Substitutions in an antibody against nitrogen regulatory protein P-II

A glutamate near the end of a helix is the landmark of this site on nitrogen regulatory protein P-II from Halanaerobium. Together with two aspartates earlier in the same helix, it forms an acidic ridge, flanked by a strand and a second helix. The binder is an antibody Fv, and we compare a series of its variants. Nothing here has been tested at the bench: the structures and all effects on binding are computed predictions.

Target sequence: MKKIEAYIRPEKLNDLIDILESLGLKELSLSEIKNYNFKQIDPRTDYFDIDKLKRKIKVELIINYNEVDKFVDAIKKAANTGNFGDGKIFVYDIENAVRIRTGEEGVKAL

Starting antibody: VH: QVQLVQSGAEVKKPGSSVKVSCKASGGSVIYSSSSWVRQAPGQGLEYLGYIPLNVGTPRYNQKFKGRVTITADKSTSTAYMELSSLRSEDTAVYYCARLEIDLEVLRDSEYWGQGTMVTVSS VL: DVVMTQSPLSLPVTLGQPASISCRSSQSFVGSLLKPELYWFQQRPGQSPRRLIYKISNRDSGVPDRFSGSGSGTDFTLKISRVEAEDVGVYYCMQKFLSLRTFGQGTKLEIK

Here is the predicted structure of the unmutated complex.
Amino acid sequence: MKKIEAYIRPEKLNDLIDILESLGLKELSLSEIKNYNFKQIDPRTDYFDIDKLKRKIKVELIINYNEVDKFVDAIKKAANTGNFGDGKIFVYDIENAVRIRTGEEGVKAL
Amino acid sequence: QVQLVQSGAEVKKPGSSVKVSCKASGGSVIYSSSSWVRQAPGQGLEYLGYIPLNVGTPRYNQKFKGRVTITADKSTSTAYMELSSLRSEDTAVYYCARLEIDLEVLRDSEYWGQGTMVTVSS
Amino acid sequence: DVVMTQSPLSLPVTLGQPASISCRSSQSFVGSLLKPELYWFQQRPGQSPRRLIYKISNRDSGVPDRFSGSGSGTDFTLKISRVEAEDVGVYYCMQKFLSLRTFGQGTKLEIK
């Protein structure tokens, strides 16, 4: 099993959700994060105003290993504007999963 | 170009069920969904629900939850909407619609069936 | 529940004149991670509905450029710059949010 973690522009979130649903995704996690890019920070400005940092949406989903290329391709295409700052996709191996309610482990916890 | 052809008009008694089919010619199943909308005589549009066609869970308008079932058969490119426990106020034209998303050109297209009149009368 | 309110419900227009249809959502999503999308549909007499505008302002394929959509927050507008005879019909807005789809009550456009 693999975890996909994507960082995308907020305005692409609706399109991404529609596409992930069409691929049969049952569940995803969303959070808003502030992006701090050292290459884009002018040291002569007040970059510690956290409310002025670029917002990204962090999207996390767990999928079968044989579906990774399909989901990565779909996320890449759905979130792409062609401009700098489109974000990144990370793919992780899942060592184990545990369902909190039942204690089920591995595939059974999902 | 996708064409959606719905099953023919039906007359049903209260308490029975109706199942309307919607067959697509052309198009893709992978990035597509089938939606169902009804229109009572002289009234506006009312959304019933949808199903993502490749692999997906149907979603229903809560007003119809428990009475509506939306399914799809990928092998025949056909979607179905079944409404149970029919009442006279269920008399309406039932439309299917299909959204297709083409990720290669980043476009979507929406197609509508011709509508199916369902009359519920004693 | 979200309610979509259209104004006016009946719109008689002289040929060649502009028309404007308003749609208001009962629920604001300002500051939400997920925001609603707004759509416009046309239903000509005796025909199935047809999508005109998706995501507030984007014309669907084959829709004349005399149709335009605008708006933000809870207030949205469909404009027809010069009404033609073929524009007769009922116009619906629809808000999409997650699995929720809610139509407005419709605006009947007629030629005077």

The prefixes H: and L: mark the antibody's heavy and light chains, and residues without a prefix belong to the target. Numbering runs sequentially along each chain. Every design is made from the template, meaning the best design so far, which at first is the starting antibody.

In the starting complex, the ridge residues D15, D18 and E21 form salt bridges with L:K55, L:K96 and H:R59, respectively. The CDR-L1 loop lies against the beginning of that helix and the strand, while CDR-H3 reaches the second helix around A74 and K77.

Between the template and the first design, H:T57Y + H:L103F, neither is predicted to be the better binder. In CDR-H2, the threonine's hydrogen bond to K26 disappears, and the tyrosine finds no lasting partner. In CDR-H3, phenylalanine keeps the leucine's contacts with I19 and A74 and also reaches D73 and K77. A loss may offset a gain, or both changes may matter little. The template stays as it is.

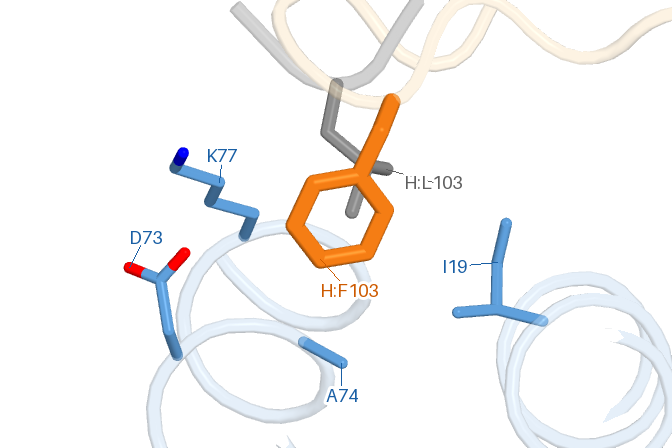
H:L103F beside I19, D73, A74 and K77, with the old side chain in gray, the new one in orange and target residues in blue. Here and below, any dashes link polar atoms that lie close in one sampled model; the text goes by what most predictions agree on, which may be fewer bonds.

With L:S99L, predicted binding deteriorates against the template. This CDR-L3 serine has no stable contact with the target, and the leucine variant cannot be placed reliably, so the contacts do not explain the decline. A larger side chain might disturb the loop. Serine is kept.

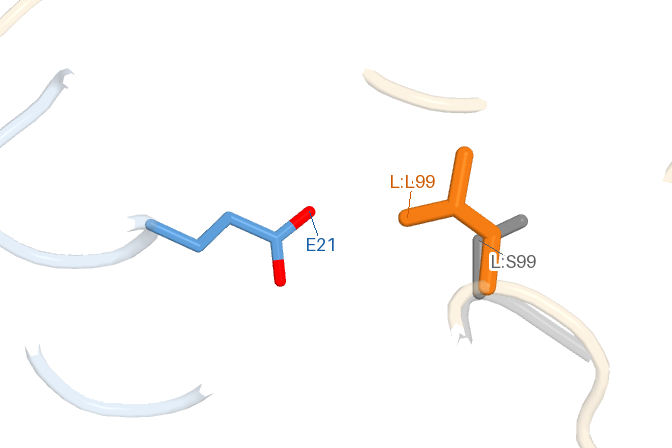
L:S99L, shown with target residue E21.

The predicted affinity of L:L33R + L:K35H sinks far below the template's. Both positions are in CDR-L1, where L:L33 rests on the strand at L30 and E32, and L:K35 makes a backbone hydrogen bond to N14. The variant's binding geometry is uncertain. Histidine could in principle keep a backbone bond, which casts suspicion on the arginine, but this design alone cannot separate the two. Neither is adopted.

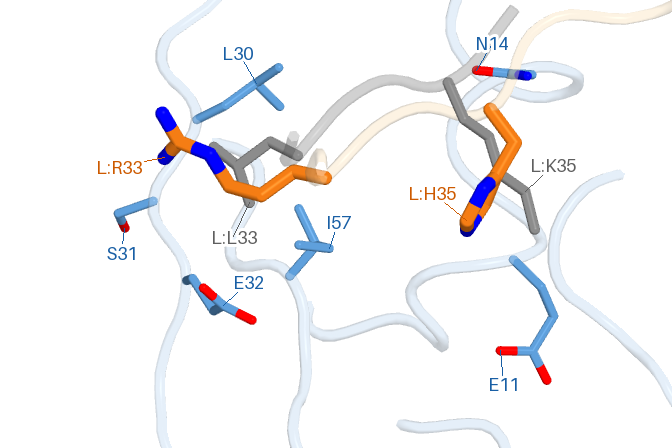
L:L33R + L:K35H, with target residues including N14, L30 and E32.

When you put L:K96Y into the binder, its computed affinity falls sharply. The CDR-L3 lysine pairs with D18 in the middle of the acidic ridge, whereas the tyrosine variant yields no trustworthy arrangement of the complex. A bulky neutral ring cannot supply that positive charge, so the lost salt bridge is the likely cause. The template retains lysine.

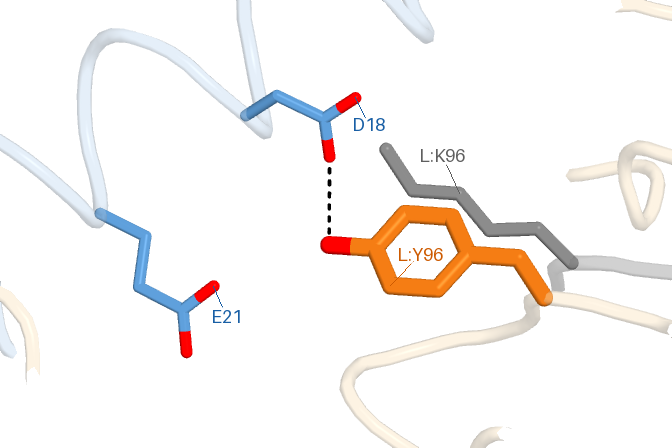
L:K96Y, shown with target residues D18 and E21.

Relative to the template, H:P52E + H:T57Y is predicted to make a far poorer binder. In CDR-H2, the proline sits against E21 and the threonine bonds to K26, but where their replacements lie is unresolved. Since H:T57Y appears in the first design without an overall cost, the glutamate is the likelier problem: it would bring a negative charge up to E21. Both substitutions are set aside.

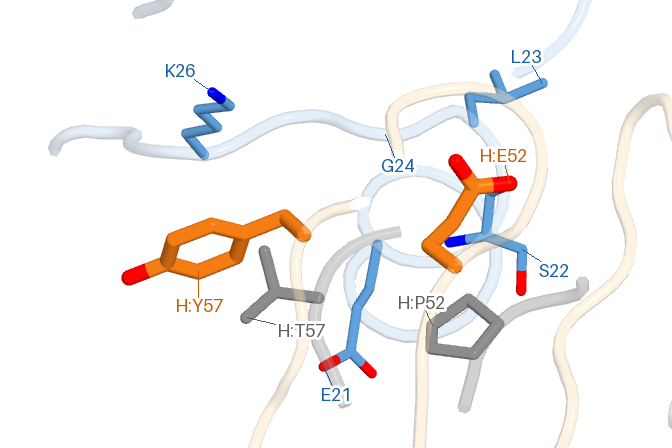
H:P52E + H:T57Y, with target residues E21 to G24 and K26.

Of the template and H:P52E + H:R59K, the better predicted binder is the template. Both original residues address E21, proline through packing and arginine through a salt bridge, and the variant gives no dependable picture of new contacts. Repulsion from the added glutamate is again plausible. Lysine preserves the arginine's charge with a shorter reach, but its own effect is not isolated. The template is unchanged.

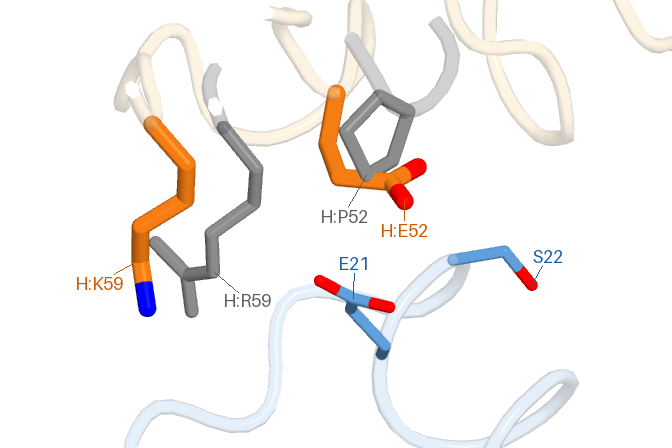
H:P52E + H:R59K, shown with target residues E21 and S22.

With L:L33R alone, modelled binding deteriorates severely. The leucine's fit against L30 and E32 gives way to a poorly defined complex, so arginine is enough to cause a large loss without L:K35H. One might expect E32 to welcome a positive neighbour, yet this spot appears to suit a compact nonpolar side chain better. Leucine remains.

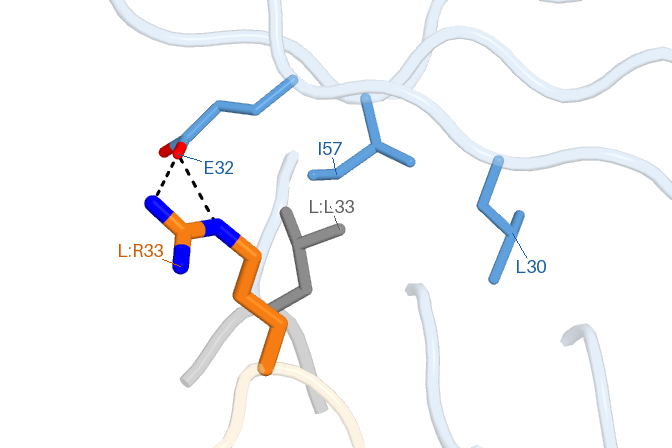
L:L33R, shown with target residues L30, E32 and I57.

The affinity of H:I30Q + L:E37Y is expected to sink far below the template's. H:I30, in CDR-H1, only grazes S22, while L:E37, in CDR-L1, lies against N14 and close to the like charges of D15 and D18. Neither new side chain can be located with confidence. Removing an acid near other acids looks attractive, but any relief may be outweighed by a poorer fit at N14 or by the heavy-chain change. Neither substitution goes forward.

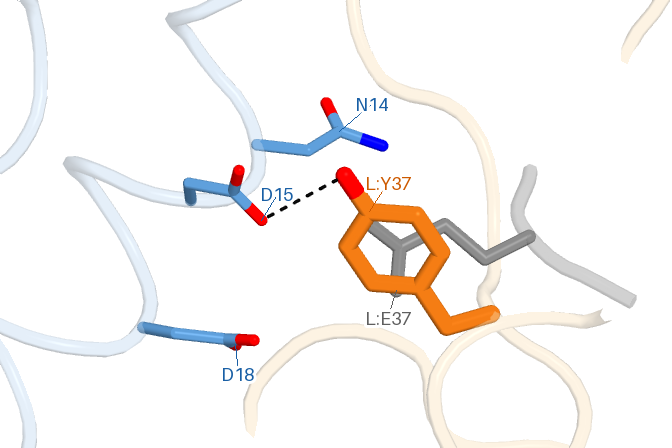
L:E37Y, shown with target residues N14, D15 and D18.

Against this target, H:Y31V + H:R59S is computed to be a much worse binder than the template. The CDR-H1 tyrosine leans on L23, and the arginine pairs with E21. The variant has no reliable placement, but valine has much less reach than tyrosine, and serine cannot form a salt bridge. Either loss, or both, could account for the result. The original residues stay.

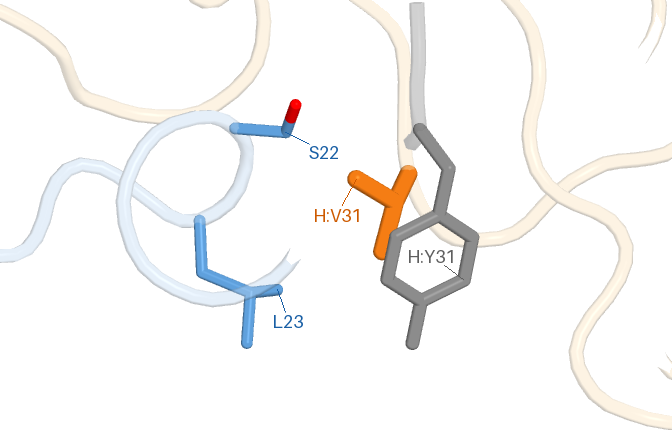
H:Y31V, shown with target residues S22 and L23.

Relative to the template, H:I101Y makes a better predicted binder. The CDR-H3 isoleucine hardly reaches I19, whereas tyrosine settles against I19 and D15 and hydrogen bonds to D15. Its chemistry seems well matched to this boundary, offering a ring to the nonpolar residue and a hydroxyl to the acid. Elsewhere, H:Y31 gains contact with I19, and H:L103 with K77. This design becomes the template.

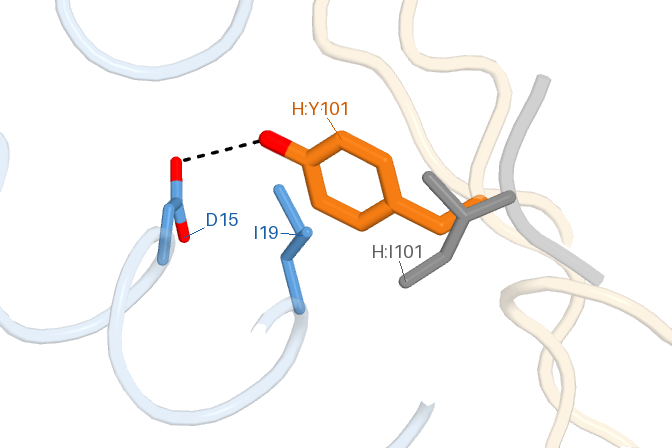
H:I101Y, shown with target residues D15 and I19.

Between this template and H:L106E + L:L34S, the prediction favors neither. In CDR-H3, leucine's contact with A78 is exchanged for a glutamate salt bridge to K12. In CDR-L1, leucine's packing against L13 and I17 gives way to a serine hydrogen bond with N14. The polar contacts may roughly repay the lost nonpolar ones, or one substitution may mask the other. Both leucines stay in the template.

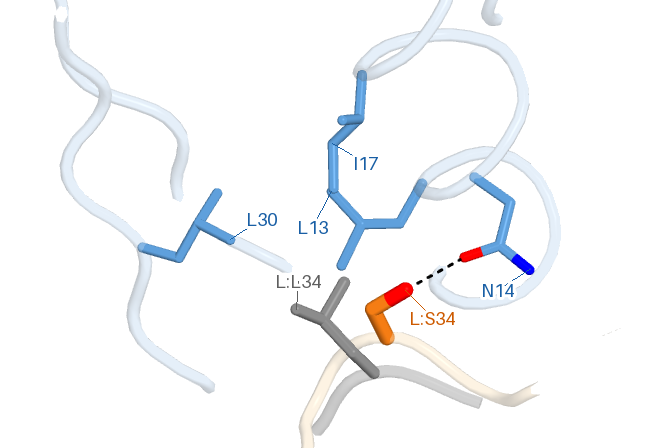
L:L34S, shown with target residues L13, N14, I17 and L30.

With H:I30L + H:P52L, predicted binding improves over the template. H:L30 remains peripheral, brushing L23 as well as S22, and H:L52 lies against E21 as the proline does. Meanwhile H:Y50 loses its hydrogen bond and packing with E21, and H:V55 loses contact with G24. The contacts therefore do not explain the gain, although replacing proline might let CDR-H2 settle differently. Both substitutions enter the template.

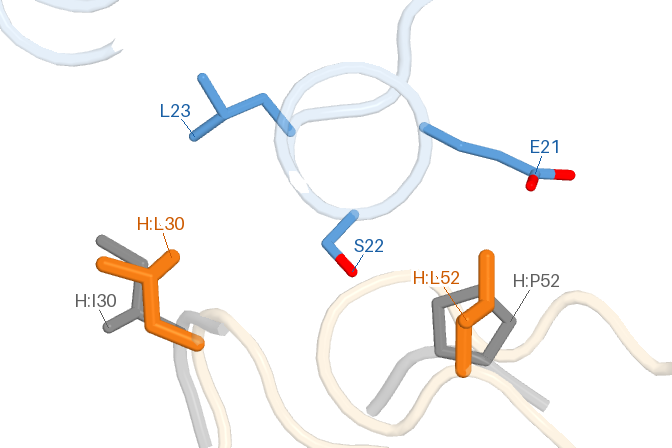
H:I30L + H:P52L, with target residues E21, S22 and L23.

The modelled affinity of H:L30S + L:E37L drops far below the template's. H:L30 touches S22 and L23 only lightly, but L:E37 both packs against N14 and hydrogen bonds to it, despite the nearby D15. The variant's contacts cannot be assigned. Both designs that replace L:E37 fare badly, which suggests that its fit with N14 matters. However, both also put a polar residue at heavy-chain position 30, so the cause stays open. The template stands.

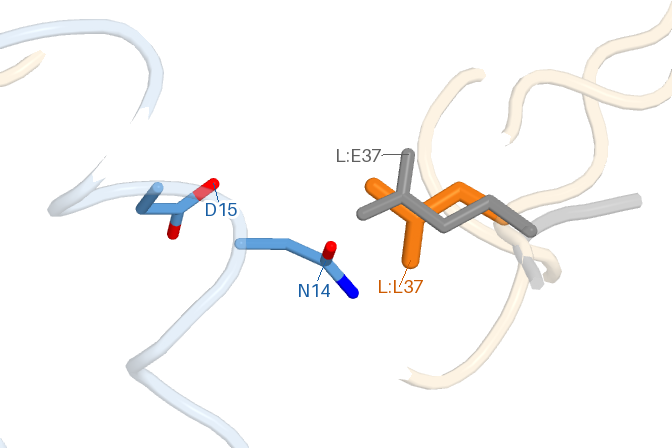
L:E37L, shown with target residues N14 and D15.

When you put H:L106K + L:L98G into the binder, predicted affinity rises. In the current template, H:L106 merely skims K12, K77, A78 and N80. Lysine rests on A78 and hydrogen bonds to the backbone of K77 and N80, at the end of the second helix, where exposed carbonyl oxygens suit a positive group. Position 98 in CDR-L3 has no persistent target contact as leucine or glycine, and L:L33 loses its contact with E32. The lysine offers the readiest explanation, though glycine may contribute through loop shape. Both are carried forward.

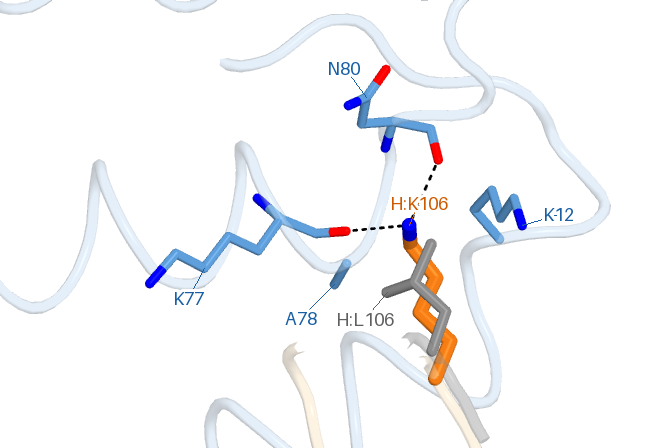
H:L106K, shown with target residues K12, K77, A78 and N80.

The best design overall is thus H:I30L + H:P52L + H:I101Y + H:L106K + L:L98G. It is predicted to bind far better than the starting antibody, and its interface is modelled with confidence.

Final antibody: VH: QVQLVQSGAEVKKPGSSVKVSCKASGGSVLYSSSSWVRQAPGQGLEYLGYILLNVGTPRYNQKFKGRVTITADKSTSTAYMELSSLRSEDTAVYYCARLEYDLEVKRDSEYWGQGTMVTVSS VL: DVVMTQSPLSLPVTLGQPASISCRSSQSFVGSLLKPELYWFQQRPGQSPRRLIYKISNRDSGVPDRFSGSGSGTDFTLKISRVEAEDVGVYYCMQKFGSLRTFGQGTKLEIK

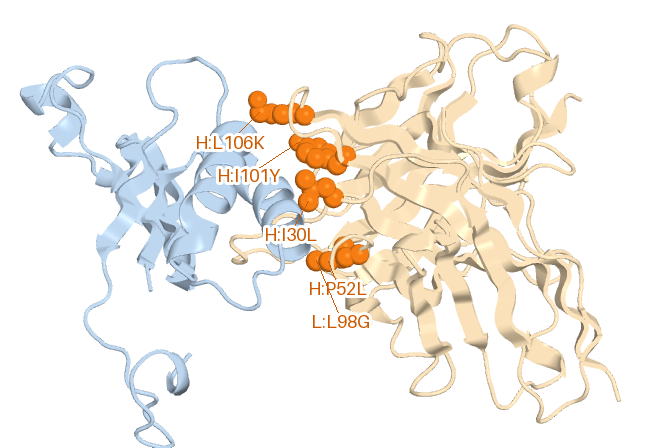
The whole final complex, with the target in pale blue, the binder in pale orange and side chains that differ from the start as orange spheres.

The predictions favor a binder that meets the acidic ridge with positive side chains: L:K55 at D15, L:K96 at D18 and H:R59 at E21. Around them, they favor aromatic or aliphatic packing, with H:Y101 and H:Y31 on I19, H:L52 against E21, L:L33 on the strand and H:L103 on the second helix. Polar contacts complete the interface, as H:E104 pairs with K77, H:K106 bonds to the backbone at the helix end, and L:E37 bonds to N14.

The predictions argue most directly against arginine in place of L:L33, tyrosine in place of L:K96 and leucine in place of L:S99. On the less certain evidence of paired substitutions, they also discourage an acid facing E21, shrinking H:Y31 and H:R59 together, and replacing L:E37 while making heavy-chain position 30 polar.